# Substitutions in a minibinder against putative yosH

Target, putative yosH: MKFYEVHEPYYALVKARDKDEAIKLYTELVADDGSLHEETKEVSRDYALIRFGRALGEDKELMPVEKVIDEFNDEQNNILLIDGSLI

Starting minibinder, 92 residues: QNIRRIKRPPVEIDVELADRKIERLEKLGYGAESLKELGENSPDKELRRAAAKIAVFMRAFARRESDTFYWEGPESEEEIISLFELLLEKLQ

Structure prediction before any mutation:
Amino acid sequence: MKFYEVHEPYYALVKARDKDEAIKLYTELVADDGSLHEETKEVSRDYALIRFGRALGEDKELMPVEKVIDEFNDEQNNILLIDGSLI
Amino acid sequence: QNIRRIKRPPVEIDVELADRKIERLEKLGYGAESLKELGENSPDKELRRAAAKIAVFMRAFARRESDTFYWEGPESEEEIISLFELLLEKLQ
């Protein structure tokens, strides 16, 4: 699995098999401003893990480490982080 | 529940003002779905960005359960209104 960040139109951290799957998932769940190929950038696994693990949720708490690892490592395309309650 | 949401302070939106802007777009033939298509396909980058964002806003606004609406995206009320006005200007 690979990891991608999108900053525009709205921030997301995406786990996906490849860039095309990341864009497809972002388009389905968030938005598409026609520039996602330019806006979707692969990030390292280490960077994505740190961003995901340090994010405070709506409850203002860190996710337990075991849950972070389980969600990060599963073999499903998913949006790991999204900006606000947009979806 | 596999999506973690970065929390933002909510911004109260003037519901009557939002209704009027949405109604003006709908009279031109643009709802959330057609704005989504416009955001995907227009040659005008500024229009695509605004259409994509307002489509998200309209979907969230339609799901409100009270007479008040709180926007949880990064935009202020003034920025939302500006995106509506940009769309209305370009689509007339």
């Amino acid at each position: 699995m690979k990891f991608y960040e999108v900053h525009e139109p709205y921030y997301a951290l995406v786990k996906a098999r490849d860039k095309d799957e990341a864009i497809k998932l972002y388009t389905e769940l968030v938005a598409d401003d026609g520039s996602l190929h330019e806006e979707t950038k692969e990030v390292s696994r280490d960077y994505a893990l740190i961003r995901f693990g340090r994010a405070l949720g709506e409850d203002k708490e860190l996710m337990p480490v075991e849950k972070v690892i389980d969600e990060f490592n599963d073999e499903q395309n998913n949006i790991l982080l999204i900006d606000g309650s947009l979806i | 529940q596999n999506i973690r949401r970065i929390k933002r302070p909510p911004v109260e939106i003037d519901v009557e003002l939002a209704d009027r802007k949405i109604e003006r777009l709908e009279k031109l033939g643009y709802g959330a779905e057609s704005l989504k298509e416009l955001g995907e396909n227009s040659p005008d980058k500024e229009l695509r960005r605004a259409a994509a964002k307002i489509a998200v806003f309209m979907r969230a606004f339609a799901r409100r359960e009270s007479d008040t609406f709180y926007w949880e995206g990064p935009e202020s009320e003034e920025e939302i209104i500006s995106l509506f006005e940009l769309l209305l200007e370009k689509l007339q």

The site had three main parts. The target's strand and loop around L80–G84 paired with the binder's first strand. An acidic target loop carrying D32 and D33 faced binder helices 2 and 3, while target Y10 lay against helix 3 and the binder's W71–E75 loop.

All structures and binding outcomes were computational predictions, not experimental measurements. Each mutant was compared with the template, the best design up to that point.

## E40K

Binder E40, in helix 2, lay against the similarly charged target D32. The lysine mutant ranked higher and became the template. K40 still touched D32, though without a salt bridge, so relief of charge repulsion was the likely benefit.

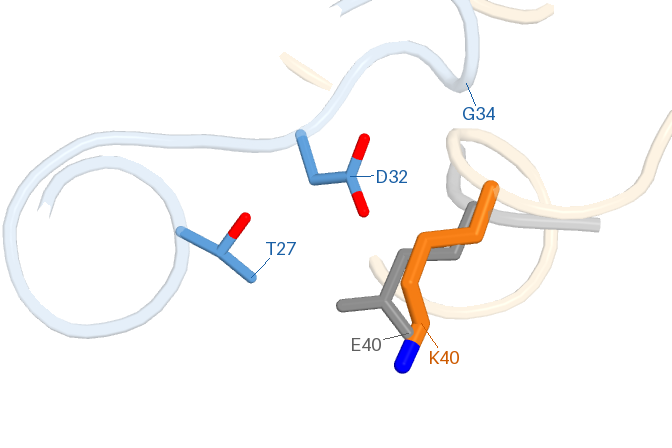
E40K near target D32 and G34, with the old side chain gray, the new one orange and target residues blue. These views use one predicted model apiece and draw its polar contacts as dashes; some don't hold up in repeat predictions, and the text doesn't count them.

## K53L

Binder K53, in helix 3, formed a salt bridge with target E8 and rested on P9 and Y10. With leucine, the design was far less likely to bind, by the model. No reliable placement emerged, perhaps because leucine could not replace the charge pairing.

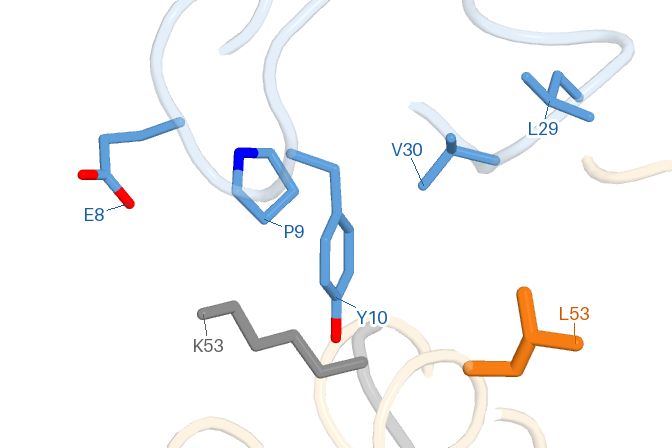
K53L beside target E8, P9 and Y10.

## I6N and P74R

The binder's strand residue I6 touched target Y11 and made backbone hydrogen bonds with I82 and G84, while its loop residue P74 touched target Y10. The double mutant ranked lower. N6 kept the backbone bonds but traded Y11 for target L81. R74 left Y10 to bond with target E8 and the P9 backbone, and binder E75 also lost Y10. Lost aromatic packing may have outweighed the new bonds, though neither substitution was isolated.

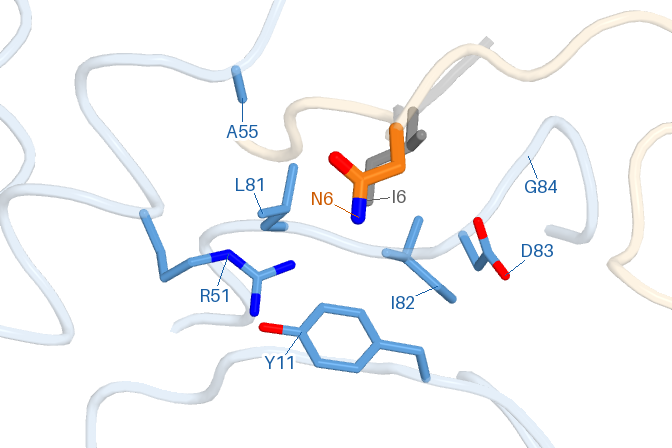
I6N with target Y11, L81, I82 and G84.

## I6R and V56R

Binder I6 and V56, the latter in helix 3, contacted target Y11 and Y10, respectively. This mutant was expected to be a much weaker binder. Its pose was uncertain; long, charged side chains may have fitted poorly at either or both of these nonpolar contacts.

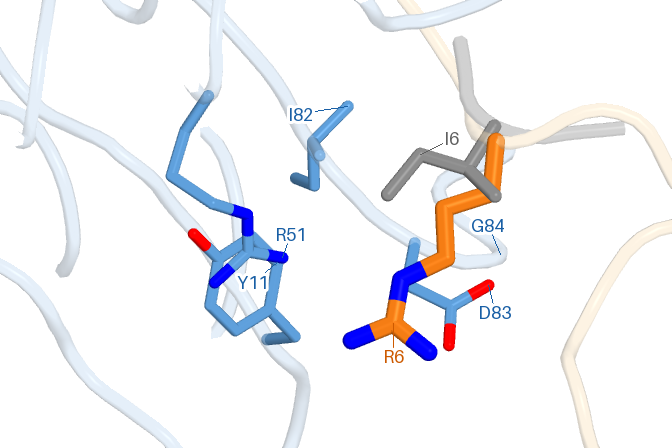
I6R near target Y11, R51 and D83.

## E75D

The binder's loop residue E75 leaned on target Y10 and hydrogen-bonded to it. Shortening it to aspartate left the ranking about level, and the template stayed. D75 lost the packing but kept the hydrogen bond, suggesting that either carboxylate could serve.

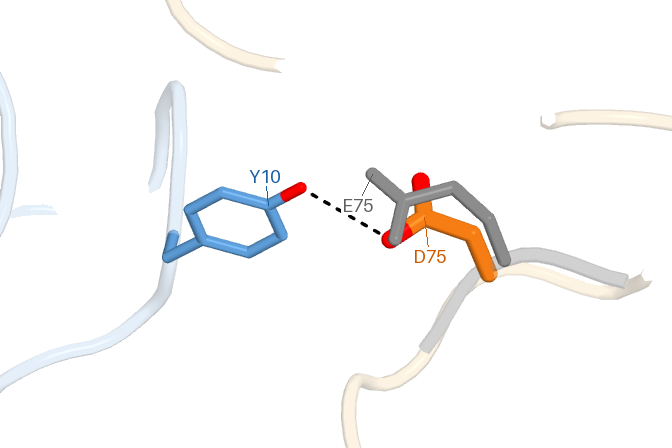
E75D beside target Y10.

## R5K and E72K

In the binder's strand, R5 touched target G84 and S85 and bonded to the I87 backbone; in its loop, E72 touched and hydrogen-bonded to S85. Together, the substitutions were expected to give a stronger binder, and both entered the template. K5 kept the I87 bond and lay against target I82, S85 and I87, while K72 formed a backbone-to-backbone bond with S85. Closer seating along the target's tail may have helped, but the two contributions could not be separated.

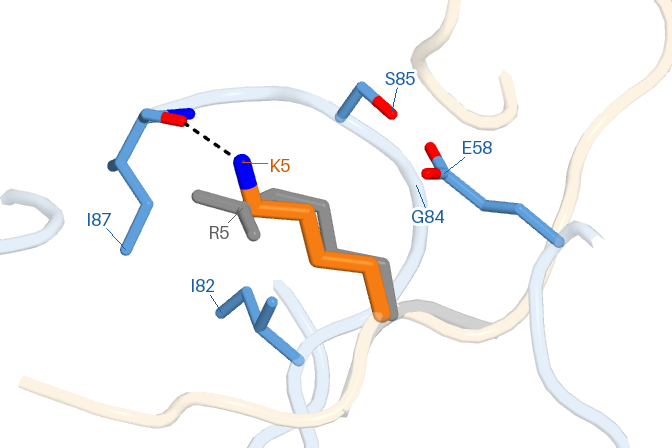
R5K among target I82, G84, S85 and I87.

## P74K

Binder P74 sat against target Y10 and D83. Lysine here ranked lower. It retained Y10 and bonded to target E8 and the P9 backbone, but the D83 contact and binder K72's backbone bond disappeared. Proline's rigidity probably served the loop better than an added salt bridge did.

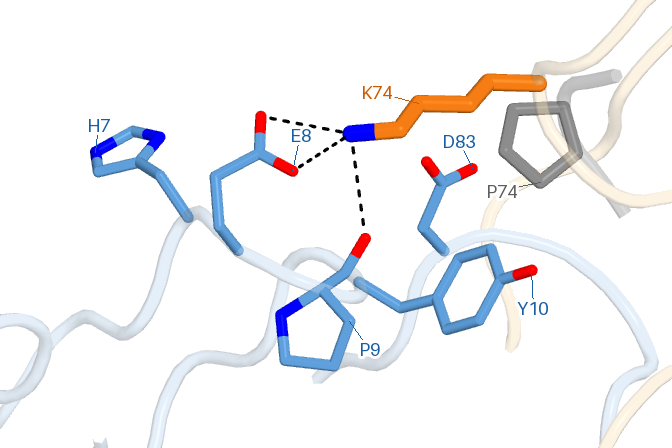
P74K with target E8, P9, Y10 and D83.

## K40R and R48Q

Binder K40 touched target D32, and binder R48, in helix 3, hydrogen-bonded to target S35 and the D33 backbone. The model rated the mutant much less likely to bind. R40 gained a salt bridge with D32, but Q48 only rested on D33, and binder G39 lost its backbone bond to target G34. Those missing hydrogen bonds plausibly mattered, although either substitution could have contributed.

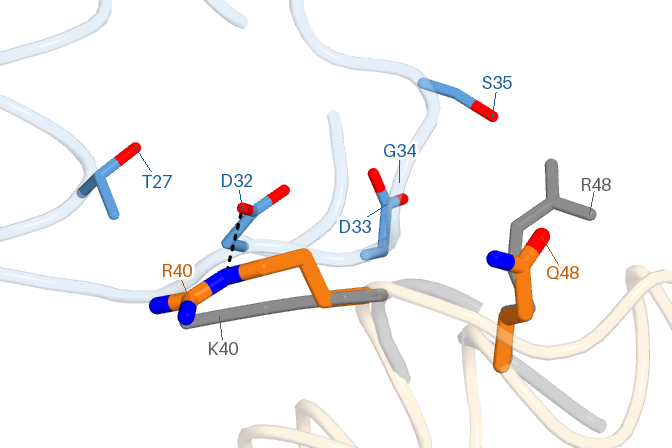
R48Q and K40R along target D32, D33, G34 and S35.

## A52N and K72T

Binder A52, in helix 3, lay against target D33, and binder K72 held target S85 through its backbone. The pair of substitutions ranked far lower and yielded no dependable complex. Asparagine may have crowded D33, but an effect of threonine could not be excluded.

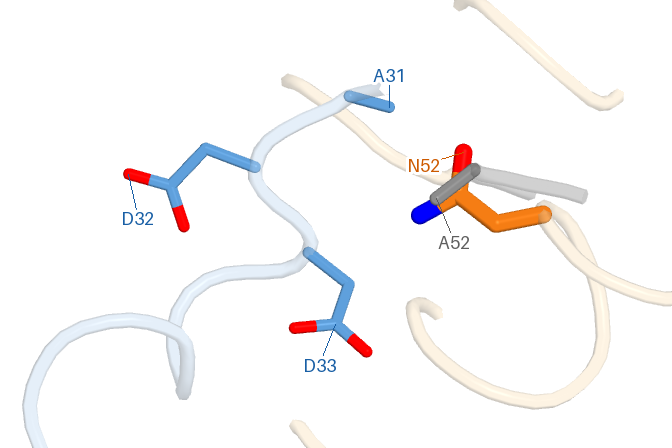
A52N facing target A31, D32 and D33.

## I3V and K45N

Near the binder's N-terminus, I3 nestled against target I79, I82 and I87; in helix 3, K45 formed a salt bridge with target E38. A much weaker binder was predicted. V3 kept the same partners, whereas N45 had no persistent target contact. The lost charge pair was the more apparent explanation, though it was not tested alone.

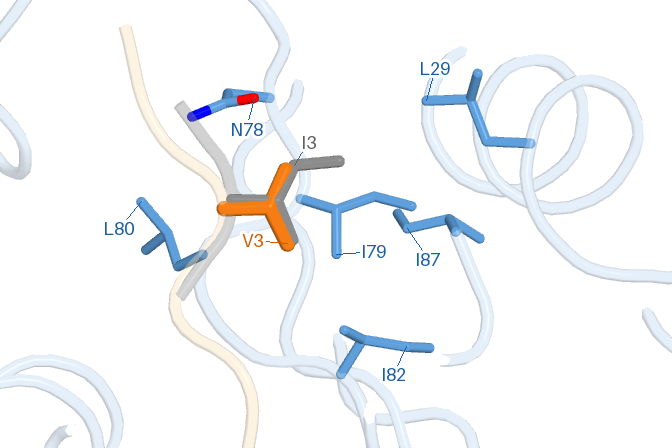
I3V among target I79, I82 and I87.

## R48P

Binder R48 lay on target D33 and bonded to its backbone and to S35. Proline sent the design far down the ranking. P48 still touched D33 but made neither hydrogen bond, and binder N2 and K5 also lost contacts. Like glutamine earlier, it failed to replace arginine's bonds, and it may also have strained the helix.

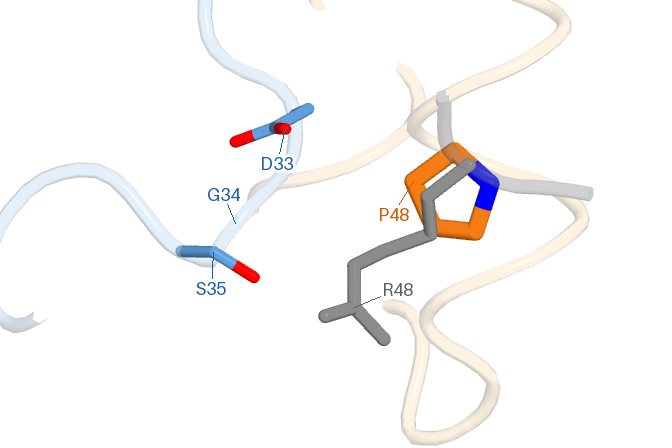
R48P beside target D33, G34 and S35.

## P74M

Methionine replaced the binder proline that contacted target Y10 and D83. By the model, binding became far less likely, and the new contacts could not be assigned reliably. Taken with the arginine and lysine mutants, this suggested a need for proline's ring that a flexible nonpolar chain could not meet.

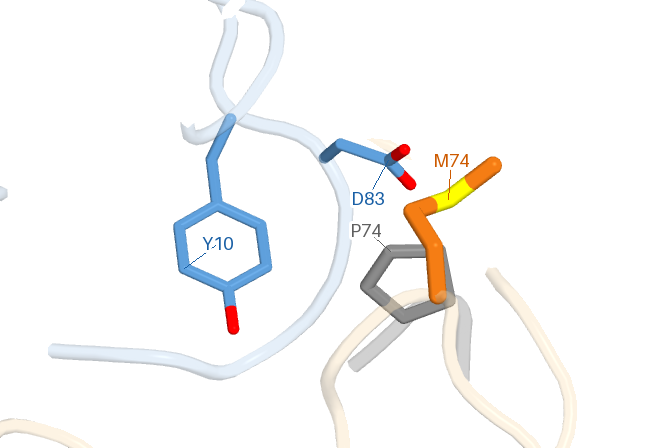
P74M laid onto the template's pose, near target Y10 and D83.

## A52Y

Binder A52 offered only a methyl side chain to target D33. The tyrosine mutant was expected to be a much weaker binder and had no convincing placement. As with asparagine, there may have been too little room for a larger residue.

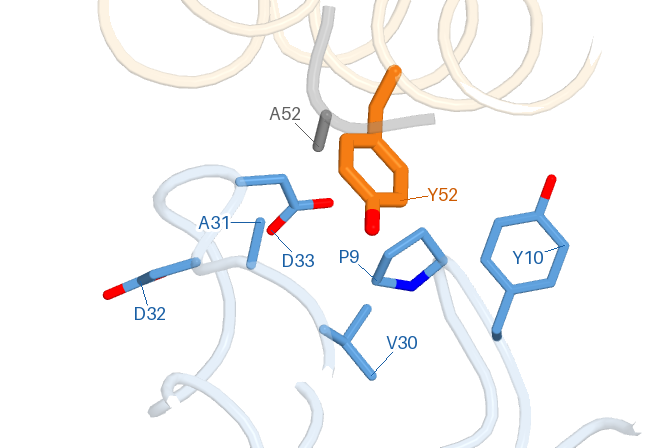
A52Y with target P9, Y10, V30 and D33.

## R49P

Binder R49, in helix 3, formed salt bridges with target E8, D33 and E39. The mutant ranked far below the template. Its binding geometry was unresolved, but proline removed the positive charge from an acidic cluster and may have disturbed the helix too.

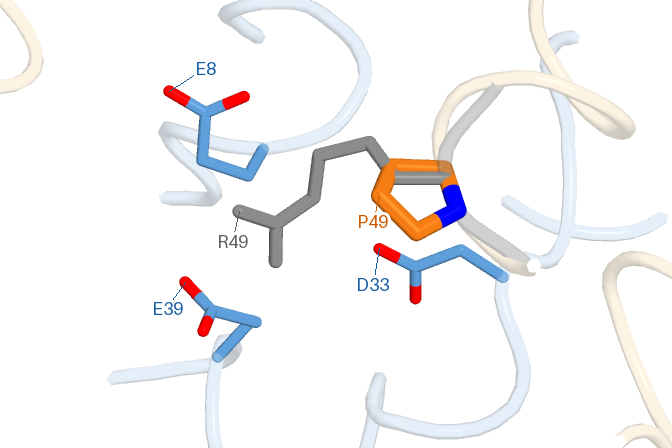
R49P laid onto the template's pose, near target E8, D33 and E39.

## K72M

Binder K72 touched target S85 and shared a backbone hydrogen bond with it. The methionine mutant was about as likely to bind, by the model, so lysine stayed. M72 preserved both contacts, implying that positive charge was not essential here.

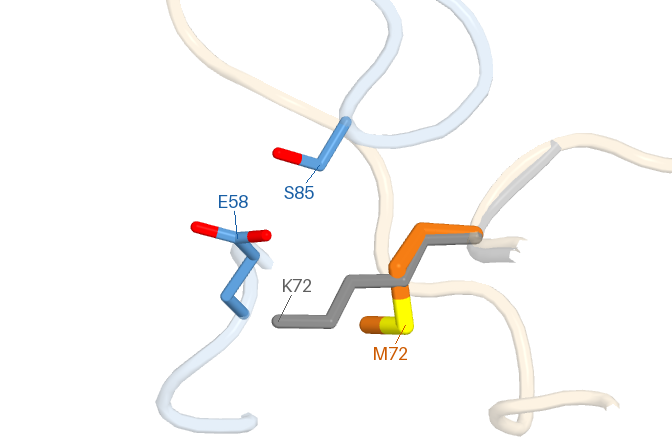
K72M near target E58 and S85.

## I6T

Binder I6 rested on target Y11 while pairing with the I82 and G84 backbones. Threonine was expected to make a weaker binder. T6 hydrogen-bonded to target I82, D83 and G84, but lost Y11 and the backbone-to-backbone bond with G84. Asparagine had also lost Y11, pointing to the value of nonpolar packing there.

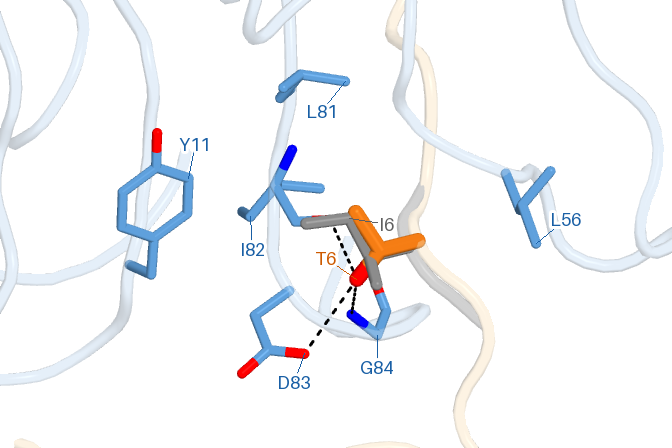
I6T with target Y11, I82, D83 and G84.

## K7P

Binder K7, just past the first strand, touched target E58 and bonded to its backbone. The proline mutant ranked higher and became the template. P7 lay against target G57 instead. The contacts alone did not explain the gain; proline may have stiffened the loop in a suitable shape.

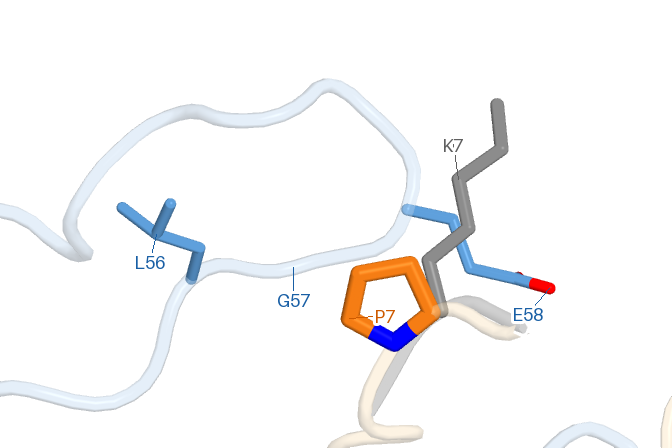
K7P beside target L56, G57 and E58.

## The design carrying R5K, K7P, E40K and E72K

The best design overall: QNIRKIPRPPVEIDVELADRKIERLEKLGYGAESLKELGKNSPDKELRRAAAKIAVFMRAFARRESDTFYWKGPESEEEIISLFELLLEKLQ

It ranked far higher than the starting design, and its interface was modeled with confidence.

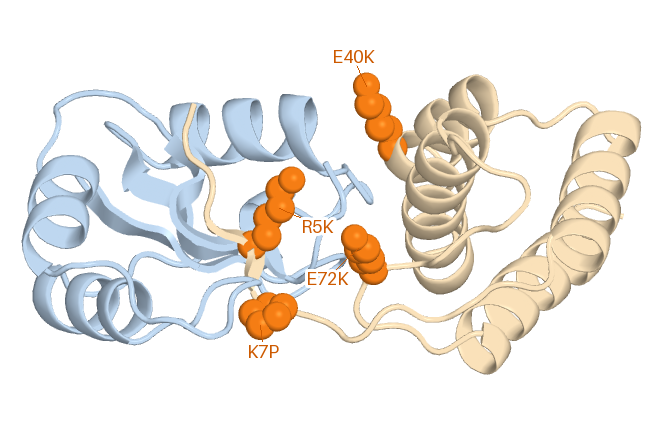
The whole final complex, with the target pale blue, the binder pale orange and the side chains from R5K, K7P, E40K and E72K as orange spheres.

## What the target wanted from a binder

The predictions favored a binder strand paired through R4 and I6 with target L80, I82 and G84, with nonpolar I6 reaching target Y11. Facing the target's acidic residues, they favored lysine over glutamate at binder position 40, hydrogen-bonding R48, positively charged R49 and K53, and possibly K45. Binder position 52 fared best as a small alanine, and loop positions 7 and 74 as proline. Position 72 tolerated lysine or methionine, and position 75 either acid.

By the same predictions, the changes to avoid in the binder were polar residues at 6, bulk at 52, leucine at 53, proline at helical positions 48 and 49, and long, flexible replacements for P74, even those that added a salt bridge.